# Nanobody Variants Against a Methyltransferase Surface

The target is methylated-DNA--protein-cysteine methyltransferase, and the sequence used may be one domain of it. The binder is a nanobody of 118 residues, numbered sequentially along the chain rather than by an antibody scheme. Structures and binding changes alike are a computational model's predictions; nothing here was observed in an experiment.

Target sequence: MRTEYIDAVLRIAALIPSGRVLAYGDVAEMINNGGPRPIGSVMSHYGDQVPWWRVLRASGRPPEGHDERALAQYRLEQTPLRGKTSGEDSSWRVDIVQARWQPDEQSWLEIDRIADSLEPAVRVLSEPDDLMGS

Starting binder sequence: QVQLVEYGGGSVQAGGYLRLSCVASGSISSFNTVGWYRQAPGKERELVASIFNSVFPSYADSVKGRFTISRDNAKNTVYLQMNSLKPEDTAVYYCAAISRRRPVEIYWGQGTQVTVSS

Folding the sequences together gives this model.
């Protein structure tokens, strides 16, 4: 996995405001490079230094294995949740429709800068899979 | 048990400044996220600012550019610097933090009153 791609994903994750989220596919669309699976891989291996709970599965579930830690962060940030968040049989998820970040103009300028840093500067990454995207 | 205590509340005229402190009974480094909330009379408690790992602050729109959250592990303290205060900032301010270790819970302070006179 390319260092520039990892950095771009983590930089996007770092832009997400408290109380807002993006799905893996949202991040992939913002950087216009690949699909949601590489985003999930970056977050799983490198995401612990950034507000990682703000990037999650399209279902509204946090990254696998982090439910308890993510829930505390969502509650602190007052992120919109659905379902039962307490008791032995909790079934919560983020209400992604309400919680999805809608970047303002300033944020979109920064997102575009990050995405542009991947193209076309990565000649060693001209493998067919990378060029096909998604 | 972990306890959080807020300091630095008080009364100030509009346009003034205050600096709130949140001190933990244990090490503040035991918490990965620390936040400041406020609650005005008759209103719901709202998140004002938070900081993850001392590096990733976030702010409510109503305080952006006026308030700064920071964390000083050497002094075992999280600060909220409040500049250009407005009467609308009048509230009880609470510190909250998430423990890095189990149990993963949110710990709350008792609150400190901030009053801004017009």
């Amino acid at each position: 996995m390319r260092t520039e791609y990892i950095d771009a994903v983590l930089r996007i994750a770092a832009l997400i405001p408290s109380g807002r989220v993006l799905a893996y596919g949202d991040v992939a669309e913002m950087i216009n490079n690949g699909g949601p699976r590489p985003i999930g891989s970056v977050m799983s291996h490198y995401g612990d230094q950034v507000p990682w709970w703000r990037v999650l599965r399209a279902s509204g579930r946090p990254p696998e294995g982090h439910d308890e830690r993510a829930l505390a962060q969502y509650r602190l940030e007052q992120t919109p949740l659905r379902g039962k968040t307490s008791g032995e049989d909790s079934s919560w998820r983020v209400d992604i429709v309400q919680a999805r970040w809608q970047p303002d103009e300033q944020s979109w300028l920064e997102i575009d800068r990050i995405a542009d840093s991947l193209e076309p500067a990565v000649r060693v990454l001209s493998e067919p899979d990378d060029l096909m995207g998604s | 048990q972990v306890q959080l205590v807020e300091y630095g509340g008080g009364s100030v005229q509009a346009g003034g400044y205050l600096r709130l402190s949140c001190v933990a009974s244990g090490s503040i480094s035991s918490f990965n996220t620390v936040g400041w909330y406020r609650q005005a009379p008759g209103k719901e408690r709202e998140l004002v600012a938070s900081i993850f790992n001392s590096v990733f602050p976030s702010y409510a729109d109503s305080v952006k550019g006026r308030f700064t959250i920071s964390r000083d592990n050497a002094k075992n303290t999280v600060y909220l610097q409040m500049n250009s205060l407005k009467p609308e900032d009048t509230a009880v301010y609470y510190c909250a933090a998430i423990s890095r270790r189990r149990p993963v819970e949110i710990y709350w302070g008792q609150g400190t009153q901030v009053t801004v006179s017009s």

## The site

The modelled site on the target combined helical residues, among them Glu68, Arg69, Ala72, Gln73, Arg75 and Leu76, with loop residues such as Ser18, Gln49, Val50 and Pro51. Trp53, at the start of a helix, lay beside that last loop.

In the starting design, the binder's CDR2 covered the loop side: Phe52 packed on Val50, Pro51 and Trp53, while Phe56 packed on Ala14, Val50 and Pro51. CDR3 covered the helix. Ile98 packed on Ala72, Gln73 and Leu76, Ile106 on Arg75 and Leu76, and Val104 on Glu68 and Arg69, while Arg102 formed a salt bridge with Glu68. From CDR1, Thr33 hydrogen-bonded to Gln73 and packed on Leu76. Framework residues Tyr37, Arg45 and Leu47 held the edge around Glu77 and Gln78.

Each variant below was built on the running best, which at first was the starting design.

## Pro103 to Asp

The Pro103 to Asp variant was predicted to be a stronger binder than the running best, and it was carried forward. Pro103, in CDR3, had made no steady contact with the target. Asp103 packed on the target's Arg69 and formed a salt bridge with it, a natural pairing of opposite charges that probably helped. Elsewhere, the binder's Ser50 gained a hydrogen bond to Ser18 and Asn53 gained one to Gln49, while Arg102 lost its salt bridge with Glu68.

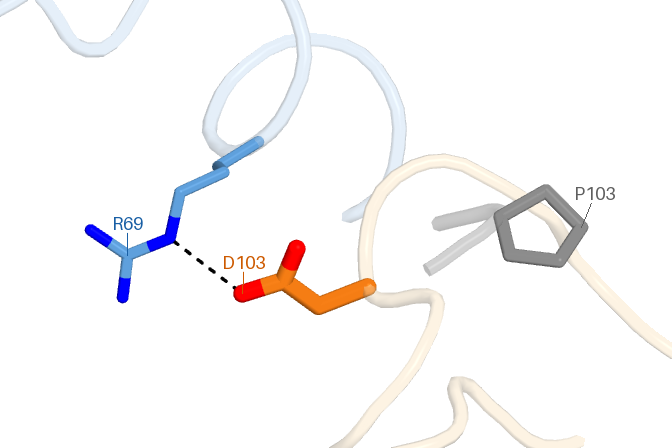
Pro103 to Asp, with the old side chain in gray, the new one in orange and the target's Arg69 in blue; the old binder is laid onto the new pose. Throughout, dashed lines are the polar contacts of just the one model drawn; the discussion ignores those that don't recur across predictions.

## Phe52 to Thr with Phe56 to Met

Together, these two CDR2 mutations likely made the binder much looser than the running best, according to the model, so they were dropped. Phe52 had packed on the target's Gln49, Val50, Pro51 and Trp53, and Phe56 on Ala14, Val50 and Pro51. The variant gave no trustworthy placement, so its own contacts cannot be read. Losing two aromatic rings from a largely nonpolar surface may explain the drop, but the pair does not show which loss mattered more.

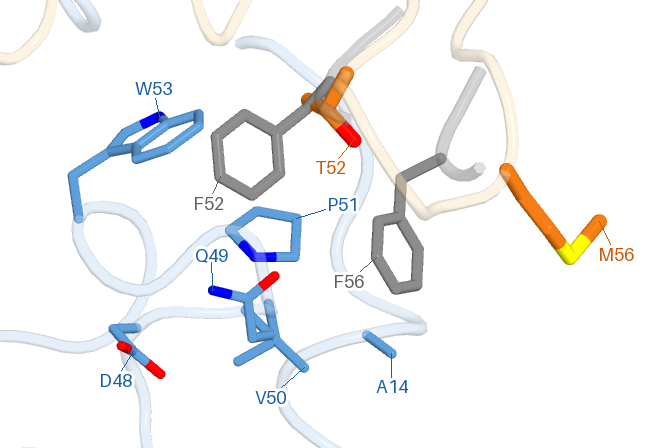
Phe52 to Thr and Phe56 to Met, laid onto the earlier pose, with target residues Ala14, Gln49, Val50, Pro51 and Trp53 among those drawn.

## Ile98 to Arg

It was Ile98 to Arg that was evaluated next, and the resulting binder was predicted to be a far looser binder of the target than the running best. The mutation was not kept. Ile98, in CDR3, had packed on the target's Ala72, Gln73 and Leu76. With arginine there, the model could not settle on a reliable arrangement. A likely reason is that a charged side chain was a poor replacement for a greasy one beside Ala72 and Leu76.

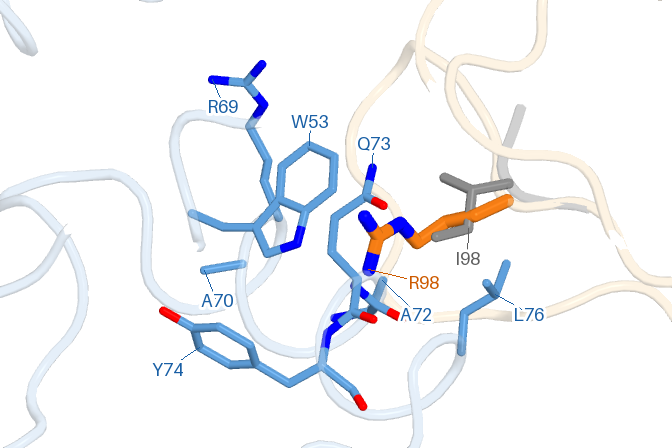
Ile98 to Arg, laid onto the earlier pose, with target residues Ala72, Gln73 and Leu76 among those drawn.

## Phe52 to Gln

Predicted affinity class for Phe52 to Gln: severely compromised. The running best stayed in place. This mutation tested CDR2 position 52 with Phe56 left intact. The phenylalanine had packed on Gln49, Val50, Pro51 and Trp53 of the target; for the glutamine, no dependable pose emerged. Glutamine is polar and has no aromatic ring, so it probably could not replace the nonpolar packing. This single change was enough for a large predicted loss.

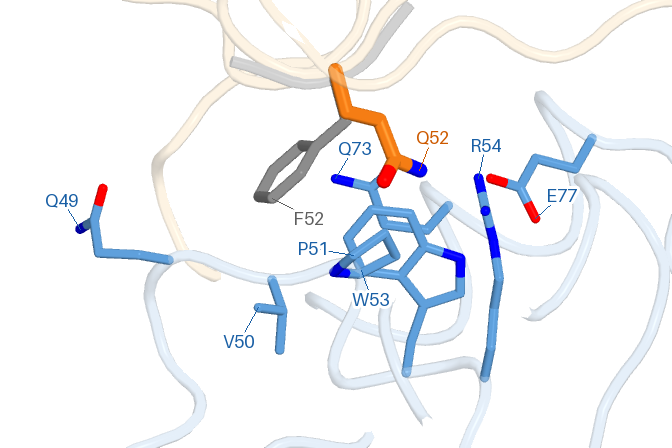
Phe52 to Gln, laid onto the earlier pose, with target residues Gln49, Val50, Pro51 and Trp53 among those drawn.

## Phe56 to Tyr

The binder bearing Phe56 to Tyr was predicted to outperform the running best, and it became the new one. Position 56 is in CDR2, and its listed contacts did not change: like the phenylalanine before it, Tyr56 packed on the target's Ala14, Val50 and Pro51. Tyrosine kept the aromatic ring and added a polar hydroxyl. The contacts do not show why that was favored.

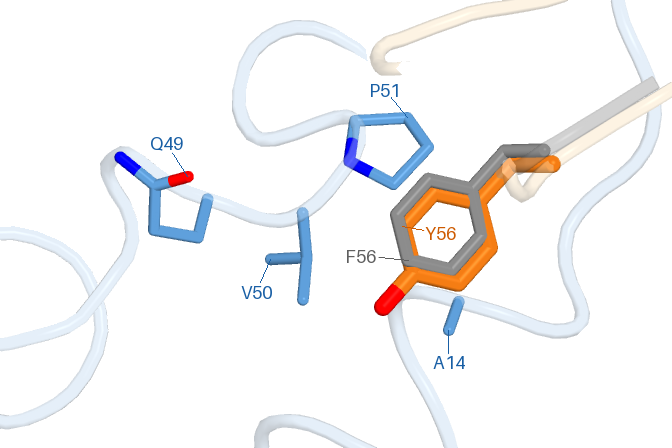
Phe56 to Tyr, with target residues Ala14, Gln49, Val50 and Pro51.

## Ser30 to Glu with Arg102 to Asn

The variant carrying both Ser30 to Glu, in CDR1, and Arg102 to Asn, in CDR3, was predicted to be a stronger binder than the running best. Both mutations were carried forward. Neither position touched the target steadily before or after the change; Arg102 had already lost its salt bridge when Asp103 came in. The contacts therefore leave the gain unexplained, and because the mutations arrived together, neither can be credited alone.

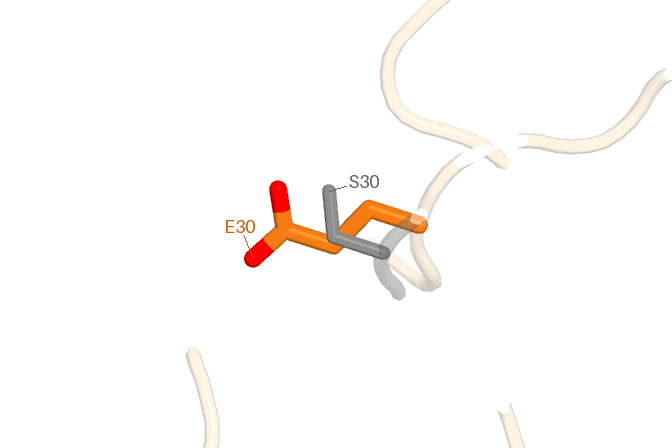
Ser30 to Glu, with no target residue close enough to be drawn.

## Ile106 to Asp

Ile106 to Asp likely made the binder much looser than the running best, by the model's estimate, and it was set aside. Ile106, in CDR3, had packed on the target's Arg75 and Leu76. The aspartate variant had no pose that could be relied on. Aspartate is small and negatively charged, so a plausible cause is the loss of nonpolar packing against Leu76, with the nearby Arg75 not making up for it.

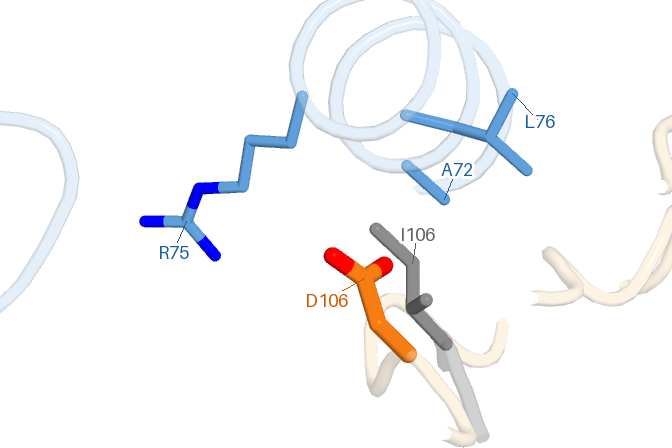
Ile106 to Asp, laid onto the earlier pose, with target residues Ala72, Arg75 and Leu76.

## Asp103 to Glu

It was Asp103 to Glu that was evaluated here, and the resulting binder was predicted to be about as tight a binder of the target as the running best, which was retained. Glu103 still packed on the target's Arg69 and kept the salt bridge. Glutamate carries the same negative charge on a slightly longer side chain, so the charge probably mattered more than the exact length.

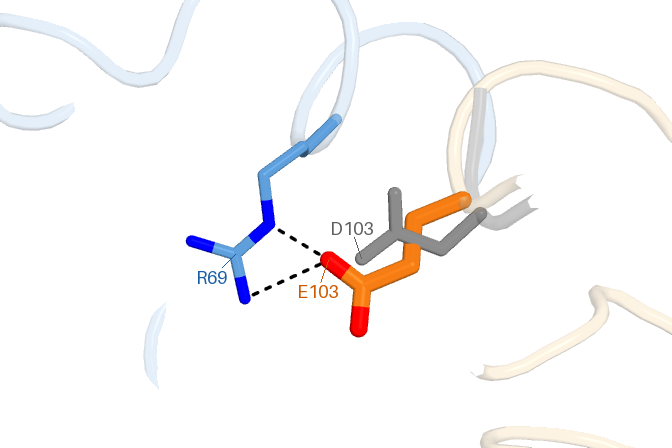
Asp103 to Glu, with the target's Arg69.

## Ile106 to Leu

Predicted affinity class for Ile106 to Leu: essentially unaltered. The design was not carried forward. Leu106 still packed on the target's Leu76, though the contact Ile106 had made with Arg75 was gone. Both side chains are nonpolar and of similar size, which likely explains why one could stand in for the other in this part of CDR3.

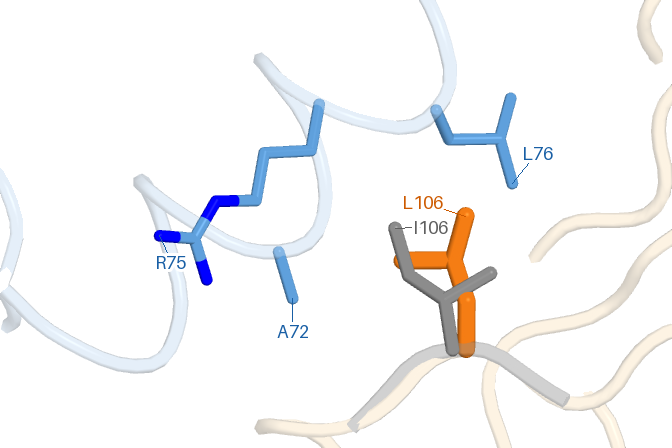
Ile106 to Leu, with target residues Ala72, Arg75 and Leu76.

## Thr33 to Gln with Ile106 to Asp

The binder bearing Thr33 to Gln and Ile106 to Asp was predicted to underperform the running best, and it was rejected. The whole pose shifted. Gln33, in CDR1, kept the hydrogen bond to Gln73 but packed on Trp53 instead of Leu76, while Asp106 formed a salt bridge with the target's Arg69. At the framework edge, Tyr37 lost its hydrogen bond to the backbone of Leu76, and Arg45 lost its backbone hydrogen bond to Gln78. New contacts from Asn32 to Asp48 and from Glu46 to Gln78 evidently did not compensate. Since Thr33 to Gln was never tried alone, its own effect is unknown.

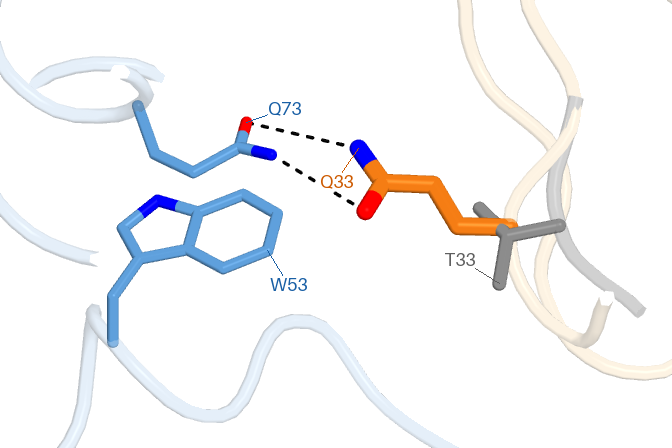
Thr33 to Gln, with target residues Trp53 and Gln73; the old binder is laid onto the new pose.

## Ser50 to Thr

The Ser50 to Thr variant was predicted to be no different from the running best in binding, to within a small margin, so the running best stood. In CDR2, Thr50 preserved the hydrogen bond to the target's Ser18 and also packed on it. Threonine keeps serine's hydroxyl and adds a methyl group, and that extra contact brought no clear predicted benefit.

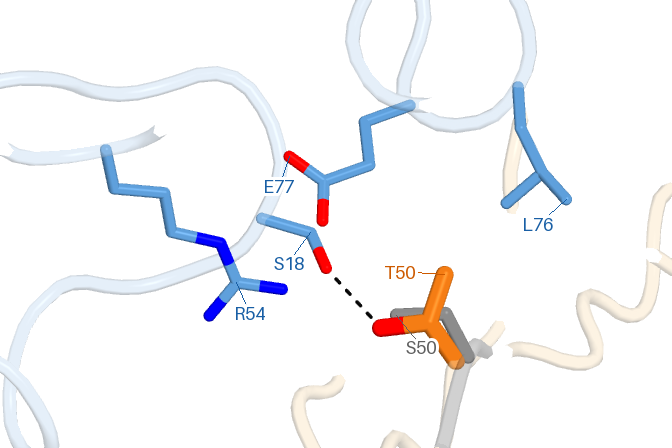
Ser50 to Thr, with target residues Ser18, Arg54, Leu76 and Glu77.

## Phe52 to Trp

Phe52 to Trp likely made the binder looser than the running best, as modelled, and was not adopted. Trp52 still packed on the target's Val50, Pro51 and Trp53, and it added Gln49. However, neighboring Asn53 lost its hydrogen bonds to Gln49, both to the side chain and to the backbone. The larger ring system may have gained packing at the expense of that polar anchor.

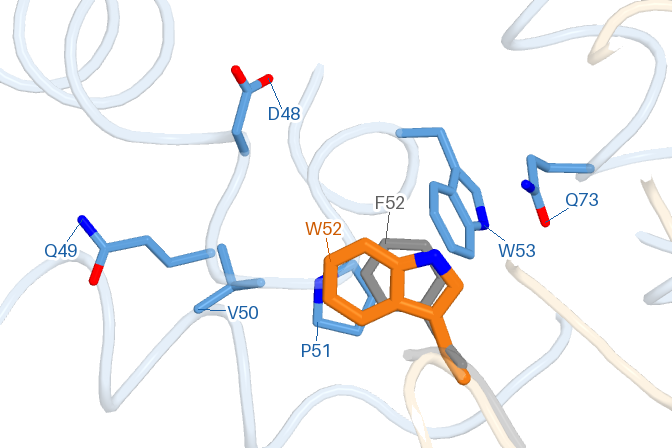
Phe52 to Trp, with target residues Gln49, Val50, Pro51 and Trp53 among those drawn.

## Tyr56 to Asn

It was Tyr56 to Asn that was evaluated next, and the resulting binder was predicted to be a looser binder of the target than the running best, so Tyr56 remained. Asn56 made no steady contact, giving up the packing on Ala14, Val50 and Pro51, and Asn53 lost its hydrogen bond to the backbone of Gln49. The missing aromatic ring is the likeliest reason.

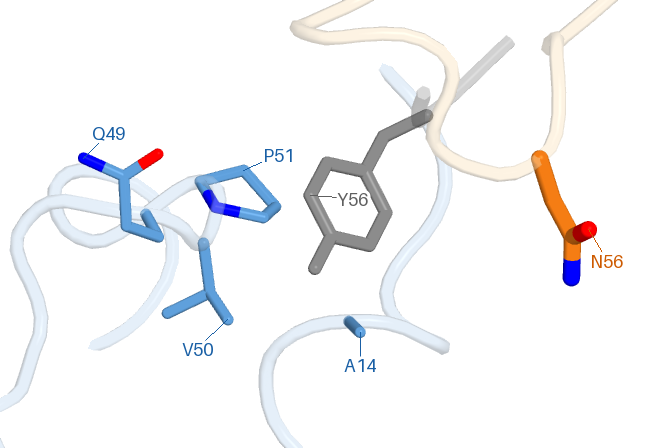
Tyr56 to Asn, with target residues Ala14, Gln49, Val50 and Pro51.

## Asp103 to Pro

Predicted affinity class for Asp103 to Pro: compromised. The running best was unchanged. This restored the original CDR3 residue within the improved design. Pro103 packed on the target's Arg69 but, having no charge, could not form the salt bridge. That loss probably accounts for the result, in keeping with the first variant.

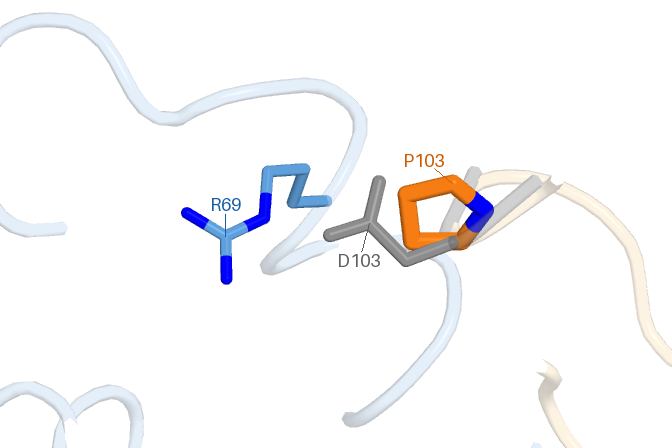
Asp103 to Pro, with the target's Arg69.

## Ile106 to Arg

The binder bearing Ile106 to Arg was predicted to underperform the running best by a wide margin, and it was discarded. Yet Arg106 still packed on the target's Arg75 and Leu76 and even gained a hydrogen bond to the backbone of Arg75. The contacts alone do not explain so large a drop. One possible reason is that a positive charge was placed beside the target's own positively charged Arg75.

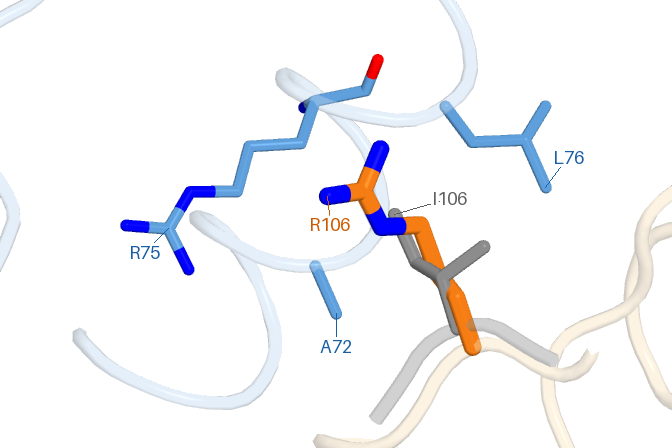
Ile106 to Arg, with target residues Ala72, Arg75 and Leu76.

## The final design

The overall best was the design carrying Pro103 to Asp, Phe56 to Tyr, Ser30 to Glu and Arg102 to Asn. It was predicted to bind far better than the starting design, with a confidently modelled interface. Whether it really binds is unknown.

Final binder sequence: QVQLVEYGGGSVQAGGYLRLSCVASGSISEFNTVGWYRQAPGKERELVASIFNSVYPSYADSVKGRFTISRDNAKNTVYLQMNSLKPEDTAVYYCAAISRRNDVEIYWGQGTQVTVSS

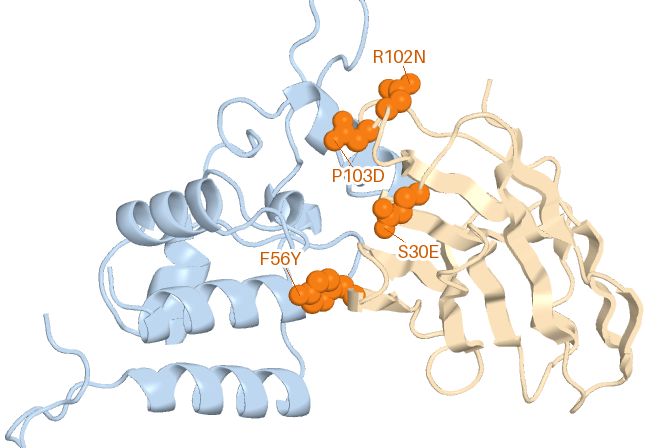
The whole final complex, with the target in pale blue, the binder in pale orange and the side chains that differ from the start as orange spheres.

## What this target wants from a binder

On the loop side, the predictions favor aromatic side chains in CDR2. Position 52 should stay phenylalanine: glutamine was far worse, and even tryptophan was worse. Position 56 favors tyrosine over phenylalanine, and asparagine is best avoided. Ser50 and Asn53 add hydrogen bonds to Ser18 and Gln49, and threonine serves about as well as serine at position 50.

On the helix side, position 103 favors a negative charge facing Arg69, from aspartate or glutamate alike; proline was worse. Position 106 calls for a medium-sized nonpolar side chain, isoleucine or leucine, against Leu76. Charged residues there were predicted to weaken binding, whether negative or positive. Position 98 favors isoleucine over arginine beside Ala72 and Leu76.

Some points remain open. Glu30 and Asn102 were favored only as a pair, without visible contacts, and Thr33 was never tested alone. Val104 and the framework contacts of Tyr37, Arg45 and Leu47 were present in the final model but never mutated, so keeping them is the cautious choice rather than a tested rule.